The target was a polymerase beta nucleotidyltransferase domain-containing protein.

Target sequence: MPKNGATAFGLSDDTWLQIRQTLAQYPQIEQAILYGSRAKGNYKPGSDIDLTLKGAQLDMGLLGDIEQSLDDLLLPYEIDLSLYAQLNHAELTDHIDRVGQVIYQR

Starting antibody Fv, with each chain numbered sequentially: VH: EVQLVQSGAEVKKPGESLKISCKGSGYNFTKYLLGWVRQMPGKGLEWMGDIDPYDSDIYYSEKFKVQVTISADKSISTAYLQWSSLKASDTAMYYCARRLRLNSGGDDYWGQGTLVTVSS VL: DIVMTQTPLSLSVTPGQPASISCRSSQSFEFILLYHNIHWYLQKPGQSPQLLIYEYSKRAEGVPDRFSGSGSGTDFTLKISRVEAEDVGVYYCMQKFAARITFGQGTKVEIK

A model of the two together, with the target as the first chain:
């Protein structure tokens, strides 16, 4: 088995694969965008995984389902999940637009 | 018509301080990062660092983080590159460039360059 | 830090002939679409750099279609299908990752 030495934004390839495979179960997700300290490169080992989702057919019910599916992975990280279109905070959407990294695209 | 206009050429002696500028116009200055790139005579491009003018976060190259200070004044849409004590090896062309995004996208607009000459 | 290695470092081309420039990254992150973080610039003699190709394969505005980019994994290529006199200059690949930026060494293209 490959060693978990290769990382992107402080997460192993296996962790990214699990996250991406979970998101792929939801055809309503058009993009998932990493932001926050991991996207900036100034994260700590236990830093949250800050993700926001884009998709015209996403709603808060689906968000809850997706959150549960990610929680079921039992990863040793907090995943902060949101809908980009529902963010009502210009500073946050500007931050995501400047520093975000697309990590999943349908 | 996006423009990045840099301050003029400088001739300095070792040990002197210097602050050069890059003024952005034709776009919302705080929506994009701005980066500094060094090109030594006859050499390639070297990234020095980026600034996010919205929150003043600065992303330095390890090579340059103790050699220069990057800053911005968003009220006048201007970024700065600054030395406290110039060395002859700082002789170079310095470019600013607009960063579309931190981790993706290209650098679509570049300043005209500021030639800094440091001679003993 | 990621190292971007360009080959060749210098290229002399007969006008009208094709040219190809390679750029190799020391690290691959295909699983998160990292190749979207690869860009190409041209610096013509006496000028500032200008964006030529962004996100490894997309031409910047105003760039002729004789320029194309491709690649995957760690290996990326810029091709010029028919080199013209105005194409002389130094070509740089560039990679962004985790707020870090690395340029290749540059490839000088001349007409012979």
């Amino acid at each position: 088995m490959p060693k978990n030495g290769a990382t992107a934004f402080g997460l192993s390839d296996d962790t990214w694969l699990q996250i991406r495979q979970t998101l792929a179960q939801y055809p309503q997700i058009e993009q998932a965008i990493l932001y926050g300290s991991r996207a900036k490169g100034n994260y700590k080992p236990g830093s949250d995984i800050d993700l926001t989702l884009k998709g015209a057919q996403l709603d808060m019910g689906l968000l809850g389902d997706i959150e549960q599916s990610l929680d079921d992975l039992l990863l040793p990280y907090e995943i902060d999940l949101s809908l980009y279109a529902q963010l009502n905070h210009a500073e946050l959407t500007d931050h995501i637009d400047r520093v975000g990294q697309v990590i999943y695209q349908r | 018509e996006v423009q990045l206009v840099q301050s003029g050429a400088e001739v300095k002696k070792p040990g002197e301080s210097l602050k050069i500028s890059c003024k952005g116009s034709g776009y919302n200055f705080t929506k994009y990062l701005l980066g500094w790139v060094r090109q030594m005579p006859g050499k390639g491009l070297e990234w020095m660092g980026d600034i996010d003018p919205y929150d003043s976060d600065i992303y330095y190259s390890e090579k340059f983080k103790v050699q220069v200070t990057i800053s911005a004044d968003k009220s006048i849409s201007t970024a700065y590159l600054q030395w406290s004590s110039l060395k002859a090896s700082d002789t170079a062309m310095y470019y600013c460039a607009r960063r579309l995004r931190l981790n993706s996208g290209g650098d679509d607009y570049w300043g005209q360059g500021t030639l800094v000459t440091v001679s003993s | 830090d990621i190292v971007m290695t360009q080959t060749p470092l210098s290229l002399s081309v007969t006008p009208g002939q094709p040219a190809s420039i390679s750029c190799r990254s020391s690290q691959s992150f295909e699983f998160i679409l990292l190749y979207h973080n690869i860009h190409w610039y041209l610096q013509k003699p006496g000028q500032s750099p200008q964006l030529l190709i962004y996100e490894y394969s997309k031409r910047a505005e105003g760039v002729p279609d004789r320029f194309s980019g491709s690649g995957s994994g760690t290996d990326f290529t810029l091709k010029i299908s028919r080199v013209e006199a105005e194409d002389v200059g130094v070509y740089y690949c560039m990679q962004k990752f985790a707020a870090r930026i690395t340029f290749g060494q540059g490839t000088k293209v001349e007409i012979k």

All structures and binding effects described here were computed by a model, not measured.

The first candidate combined VH D55L and Y59L in CDR-H2. Both original residues met target Lys40, Asp55 through a salt bridge and Tyr59 through packing. Predicted binding was weaker than for the starting design, which remained the baseline. The complex could not be modelled reliably, but removing a complementary charge and an aromatic face together may have left the lysine poorly accommodated.

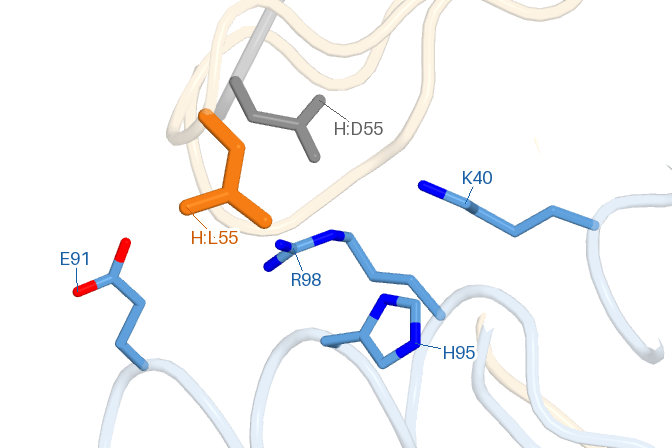
VH D55L is shown with the old side chain in gray, the new one in orange, and target Lys40, Glu91, His95 and Arg98 in blue. The close-ups each come from a single predicted structure, whose polar contacts are dashed; the text follows the consensus of the predictions, so the two can differ.

Next came VH D52K with VL F97M. VH Asp52 lay against target Arg98 and formed a salt bridge with it, while VL Phe97 in CDR-L3 covered target Ala8 and Phe9. The candidate ranked far lower and had no dependable pose. A lysine facing an arginine would turn attraction into repulsion, although losing the aromatic ring could also have contributed.

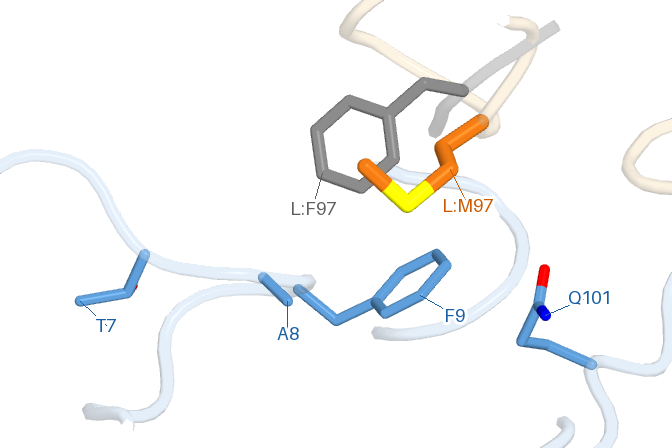
VL F97M appears with target Thr7, Ala8, Phe9 and Gln101.

VH N103D altered a CDR-H3 asparagine that rested against target Gln101. It was predicted to improve binding and was carried into the baseline. The antibody shifted, leaving Asp103 without a consistent partner. VH Thr30 gained a backbone hydrogen bond to target Arg98, and VH Leu100 settled against target Asp97 and Arg98. Meanwhile, VH Lys31 lost its salt bridge to target Asp94, and some VL packing on target Ala8 and Phe9 disappeared. The benefit therefore seemed indirect, perhaps arising from the new orientation.

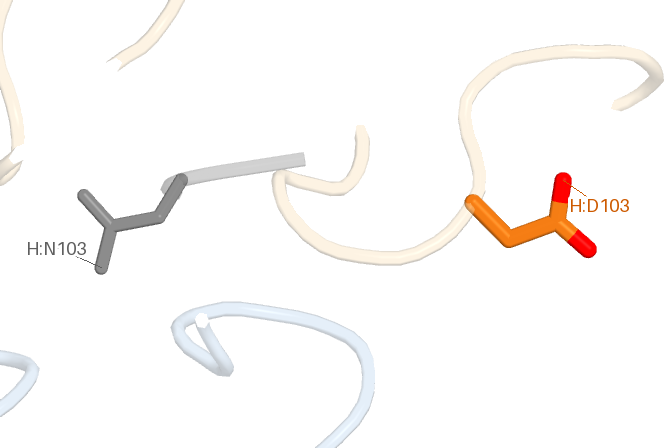
VH N103D is shown with the old binder laid onto the new pose and no target residue near enough to draw.

The following candidate paired VH D57E with VL E30S. VH Asp57 formed a salt bridge with target Lys40, and VL Glu30 made a backbone hydrogen bond to target Arg20. The pair was predicted to be neutral and was not kept. Glu57 lay against the lysine without the salt bridge, and Ser30 only grazed the arginine, suggesting that neither polar contact was decisive in this setting.

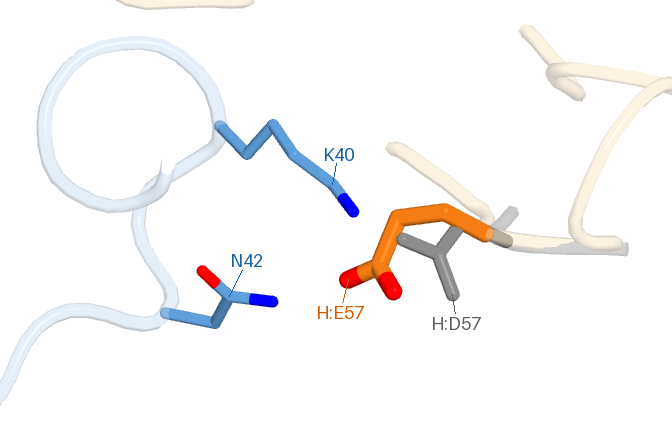
VH D57E is drawn beside target Lys40 and Asn42.

VH D52K was then combined with VL Y35G, replacing the acidic partner of target Arg98 and a CDR-L1 tyrosine that leaned on target Gln105. Predicted binding was much weaker. Lys52 put its positive charge close to Arg98, and Gly35 made no lasting contact. The pose moved, with VH Lys31 and Arg101 gaining salt bridges to target Asp94 while VH Thr30 and Tyr54 let go of target Arg98. Repulsion was a plausible cause, though the glycine may also have loosened its loop.

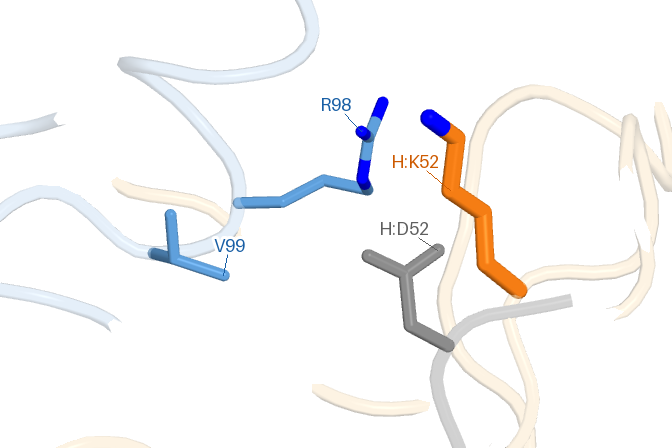
VH D52K is shown with target Arg98 and Val99.

Two VL substitutions followed, E55D and A98K. Glu55 in CDR-L2 had no regular contact with the target, whereas Ala98 in CDR-L3 sat against target Phe9. The combination was predicted to be strongly deleterious, and no trustworthy pose emerged. The lysine seemed the likelier culprit, since it put a long, charged side chain where a methyl group had met an aromatic residue.

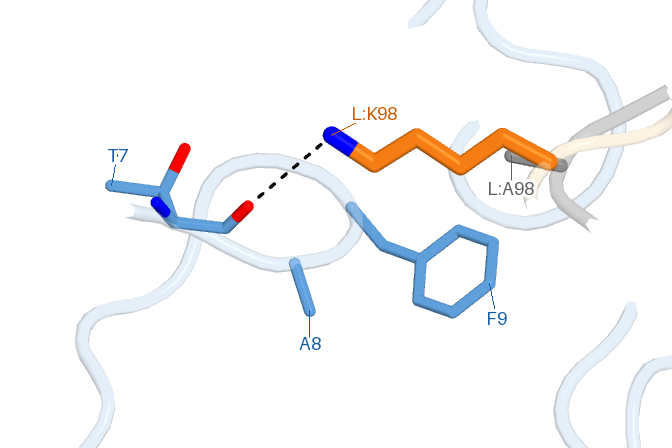
VL A98K appears beside target Thr7, Ala8 and Phe9.

Another candidate carried VH Y59D and L102R. Tyr59 only brushed target Lys40 and Val99 in this baseline. Leu102 in CDR-H3 nestled against target Ile33, Ile96 and Asp97, sharing a main-chain hydrogen bond with the last. This design ranked far lower and could not be placed with confidence. The two isoleucines probably made a poor environment for arginine's charge, although the effect of Y59D could not be separated out.

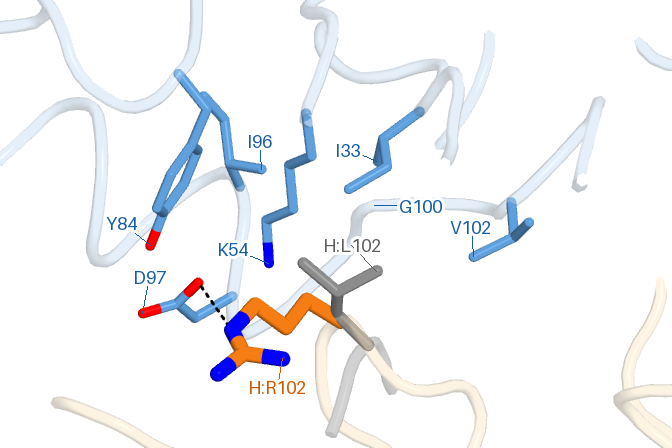
VH L102R is shown among target residues including Ile33, Ile96, Asp97 and Gly100.

VH L33I and Y54F changed two residues that packed against target Arg98. Tyr54 also lay against target Glu91 and hydrogen-bonded to it. The candidate was predicted to bind more tightly and became the baseline. Ile33 and Phe54 preserved the packing, so the tyrosine hydroxyl appeared dispensable. VH Lys31 and Arg101 gained salt bridges to target Asp94, and Arg101 also reached target Asp97, while the contacts gained earlier by VH Thr30 and Leu100 vanished. Better charge pairing along this target helix may have helped, but neither substitution could be credited alone.

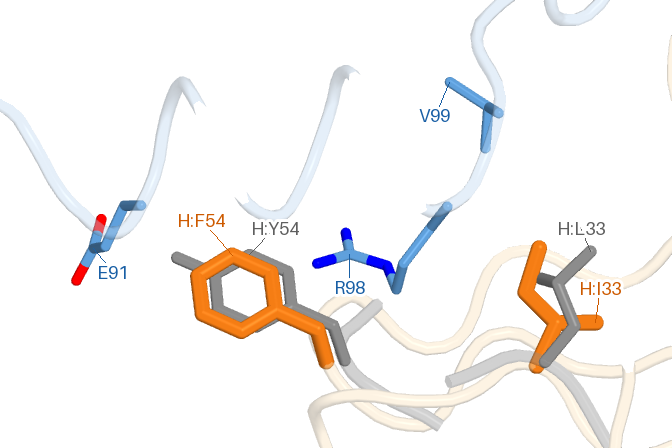
VH Y54F and L33I are drawn with target Glu91, Arg98 and Val99.

VL F31Y added a hydroxyl to a CDR-L1 residue that touched target Ala8, Phe9, Trp16, Arg20 and Ile103 and made a backbone hydrogen bond to Arg20. Predicted binding was essentially unchanged, so phenylalanine stayed. Tyr31 lay instead on target Asp13, Trp16 and Leu17, while VL Ile32 picked up target Ile103 and VL Glu30 approached the like charge of target Asp13. This surface seemed able to accept an aromatic ring in more than one arrangement.

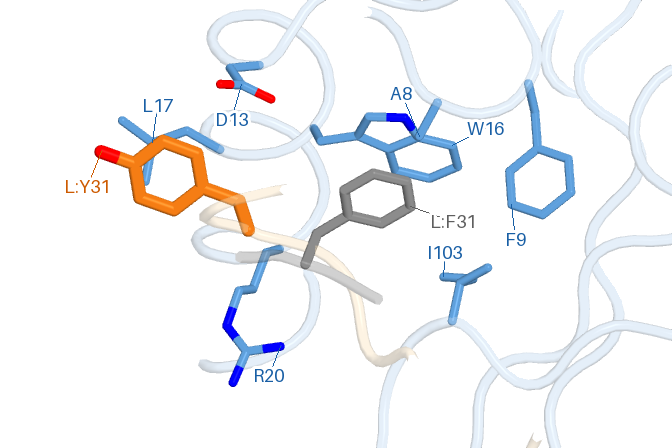
VL F31Y appears with target Ala8, Phe9, Asp13, Trp16, Leu17, Arg20 and Ile103.

The next pair was VH D103K and VL F29P. VH Asp103 now lay against target Asp97 despite their shared negative charge, and VL Phe29 contacted target Ala6 and Ala8. The substitutions were predicted to impair binding severely. Neither new residue held on to the target, so the salt bridge one might expect from Lys103 never formed. Proline also removed aromatic packing and may have distorted CDR-L1.

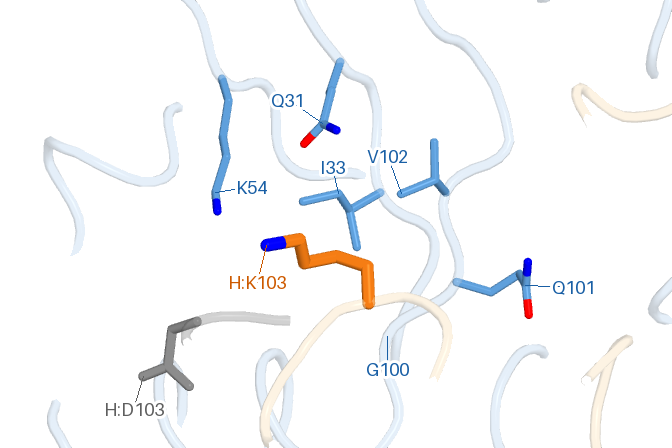
VH D103K is shown with the old binder laid onto the new pose, alongside target Gln31, Ile33, Lys54, Gly100, Gln101 and Val102.

VH D103K was also tried with VL H36T, changing the aspartate beside target Asp97 and a histidine that rested on target Val102. This candidate ranked far below the baseline. Lys103 again found no stable partner, and Thr36 only skimmed target Gln101. VH Tyr59 gained a hydrogen bond to target Lys40, and VL Leu34 replaced VL Phe97 against target Phe9. The repeated result cast suspicion on the lysine, although each accompanying substitution had also removed a contact.

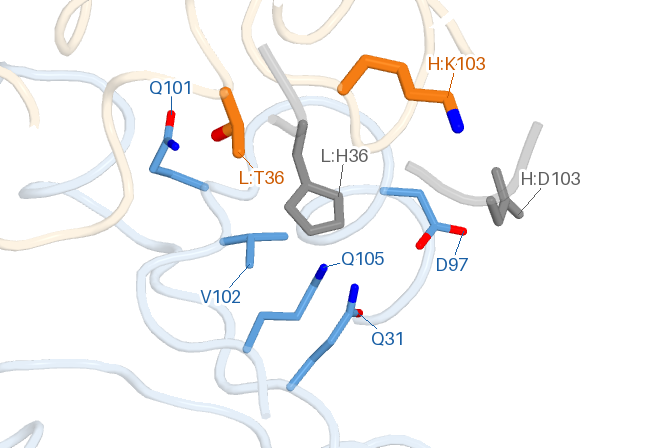
VL H36T and VH D103K are drawn with target Gln31, Asp97, Gln101, Val102 and Gln105.

VH R101D came together with VL F31V. VH Arg101 formed salt bridges with target Asp94 and Asp97, while VL Phe31 occupied the patch around target Phe9, Trp16 and Ile103. The candidate was predicted to bind more weakly. Asp101 still touched target Asp97, but its salt bridges were gone, as was the one from VH Lys31 to target Asp94. Val31 reached only target Asp13. Both the charge reversal and the smaller hydrophobic surface could have contributed.

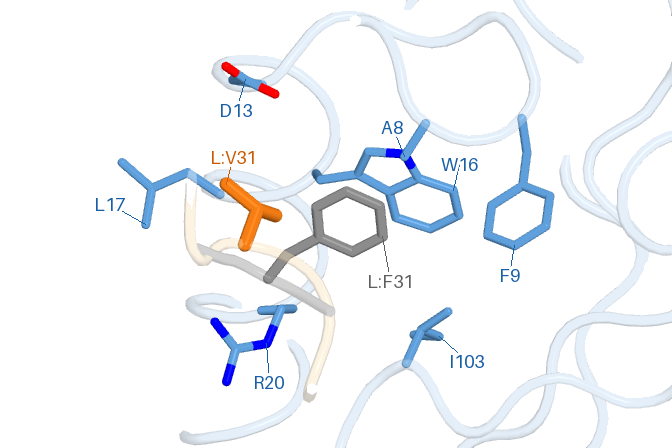
VL F31V is shown among target residues including Phe9, Asp13, Trp16 and Ile103.

VH K31H and D52Y each replaced a salt-bridging residue, Lys31 being paired with target Asp94 and Asp52 with target Arg98. Predicted binding was far weaker, and the model offered no reliable arrangement of the complex. A mostly uncharged histidine and a bulky, neutral tyrosine presumably could not stand in for those ion pairs.

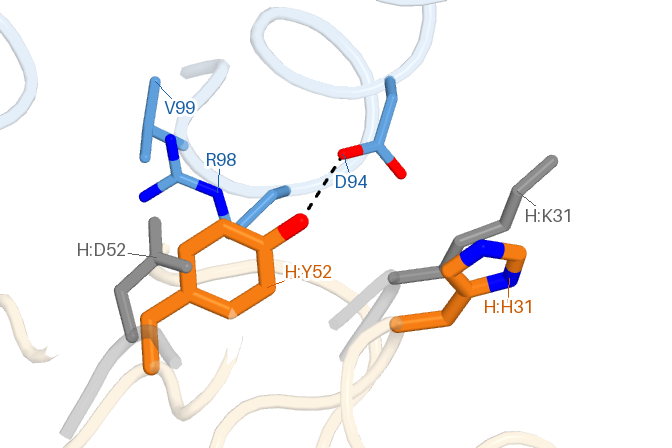
VH D52Y and K31H appear with target Asp94, Arg98 and Val99.

VH D57E returned, this time with VL A99M. VH Asp57 packed against target Lys40 and formed a salt bridge with it, whereas VL Ala99 scarcely reached target Ala39 and Lys40. The pair was predicted to be beneficial, and both entered the baseline. Glu57 kept the lysine contacts and added a hydrogen bond to target Asn42, although VH Asp55 lost its own bridge to the lysine. Met99 extended onto target Lys40 and Val99. Since D57E had earlier been part of a neutral pair, methionine's added packing was an attractive explanation, but the different backgrounds left that unproven.

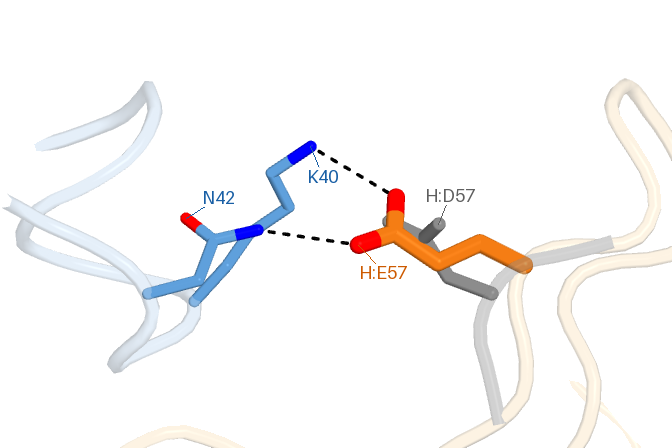
VH D57E is shown next to target Lys40 and Asn42.

VL I32D put an acid in place of an isoleucine that contacted target Ala8 and Trp16. It ranked about level with the baseline and was not adopted. Asp32 made no persistent contact. Neighboring VL Phe31 came to pack against target Arg20, giving up its backbone hydrogen bond there and its contacts with target Asp13 and Leu17. The loop apparently could adjust to losing the isoleucine.

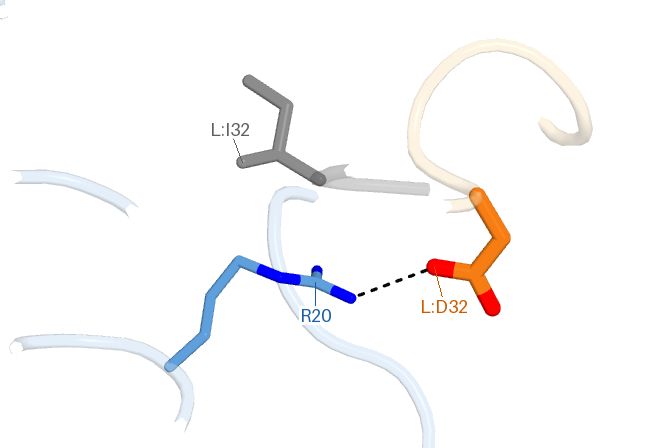
VL I32D is drawn with target Arg20, with the old binder laid onto the new pose.

VH R101Y was then paired with VL I32L. VH Arg101 bridged to target Asp94 and Asp97 and lay along Arg98, while VL Ile32 touched target Ala8 and Trp16. These substitutions were predicted to impair binding. Tyr101 retained only packing on target Asp97, and VH Phe54 came away from target Arg98. Leu32 spread over target Phe9, Trp16, Arg20 and Ile103, and VH Asp103 left target Asp97 for a salt bridge with target Lys54. Those gains probably failed to offset the loss of the arginine's charge pairing.

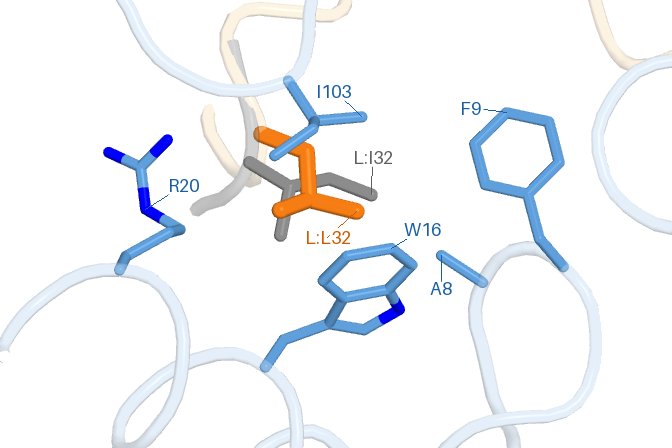
VL I32L appears with target Ala8, Phe9, Trp16, Arg20 and Ile103.

VL I32V and R100K changed the same isoleucine, beside target Ala8 and Trp16, and a CDR-L3 arginine with no sustained target contact. The predicted effect was neutral, and the baseline stood. Val32 kept both contacts and added target Phe9, while Lys100 remained unengaged. VH Glu57 and VL Phe31 each lost some packing. The exact side chain at VL position 32 again seemed to matter little.

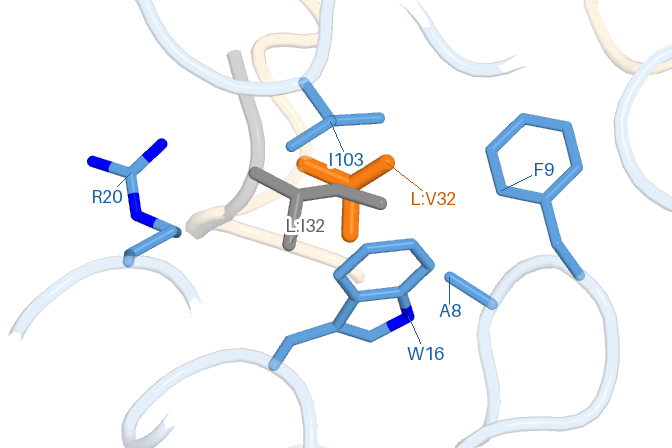
VL I32V is shown with target Ala8, Phe9, Trp16, Arg20 and Ile103.

VH D52L and VL A98D replaced the aspartate paired with target Arg98 and the alanine set against target Phe9. The candidate was predicted to bind much more weakly and gave no credible pose. Leucine could not balance the arginine's charge, and aspartate brought a charge to a nonpolar contact, so either might have been responsible.

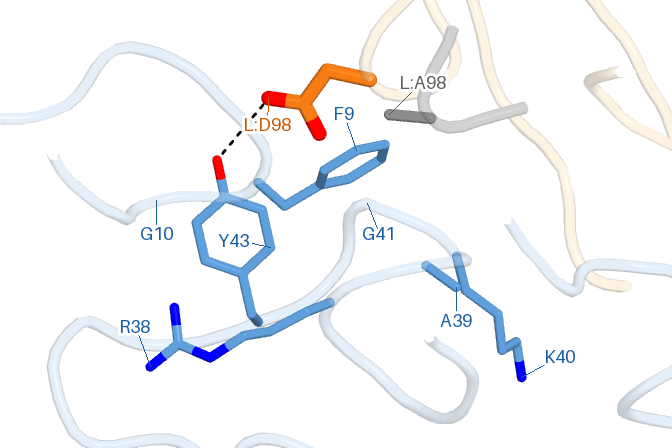
VL A98D is drawn among target residues including Phe9, Arg38, Ala39 and Lys40.

The best design overall carried VH L33I, Y54F, D57E and N103D together with VL A99M. It ranked far higher than the starting antibody, and its interface was predicted with confidence.

Final sequence: VH: EVQLVQSGAEVKKPGESLKISCKGSGYNFTKYILGWVRQMPGKGLEWMGDIDPFDSEIYYSEKFKVQVTISADKSISTAYLQWSSLKASDTAMYYCARRLRLDSGGDDYWGQGTLVTVSS VL: DIVMTQTPLSLSVTPGQPASISCRSSQSFEFILLYHNIHWYLQKPGQSPQLLIYEYSKRAEGVPDRFSGSGSGTDFTLKISRVEAEDVGVYYCMQKFAMRITFGQGTKVEIK

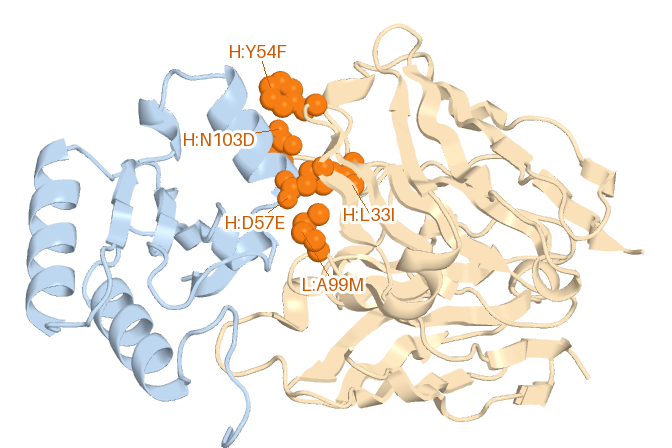
The whole final complex is shown with the target in pale blue, the binder in pale orange and the side chains that differ from the start as orange spheres.

Taken together, the predictions favored a binder that matched the charges on the target helix bearing Asp94, Asp97 and Arg98. VH Lys31 and Arg101 supplied positive partners for the two acids. VH Asp52 supplied a negative partner for the target arginine, with nonpolar VH Ile33 and Phe54 packed around it. Nearby, the preferred CDR-H3 had hydrophobic VH Leu102 against target Ile33 and an aspartate at VH position 103, whose benefit its own contacts did not explain. Around target Lys40, the best combination was acidic VH Glu57, aromatic VH Tyr59 and the long, nonpolar VL Met99.

On the target surface around Ala8, Phe9 and Trp16, the predictions favored an aromatic residue at VL position 31, along with VL Phe97 and the small VL Ala98, while VL position 32 tolerated valine or even aspartate. They argued against replacing VH Asp52 or Arg101 with neutral or oppositely charged residues, putting a charge at VL position 98, and placing arginine at VH position 102 or lysine at VH position 103. All of these cautions came from paired substitutions, so they were firmest where the result recurred with different partners, above all at VH Asp52.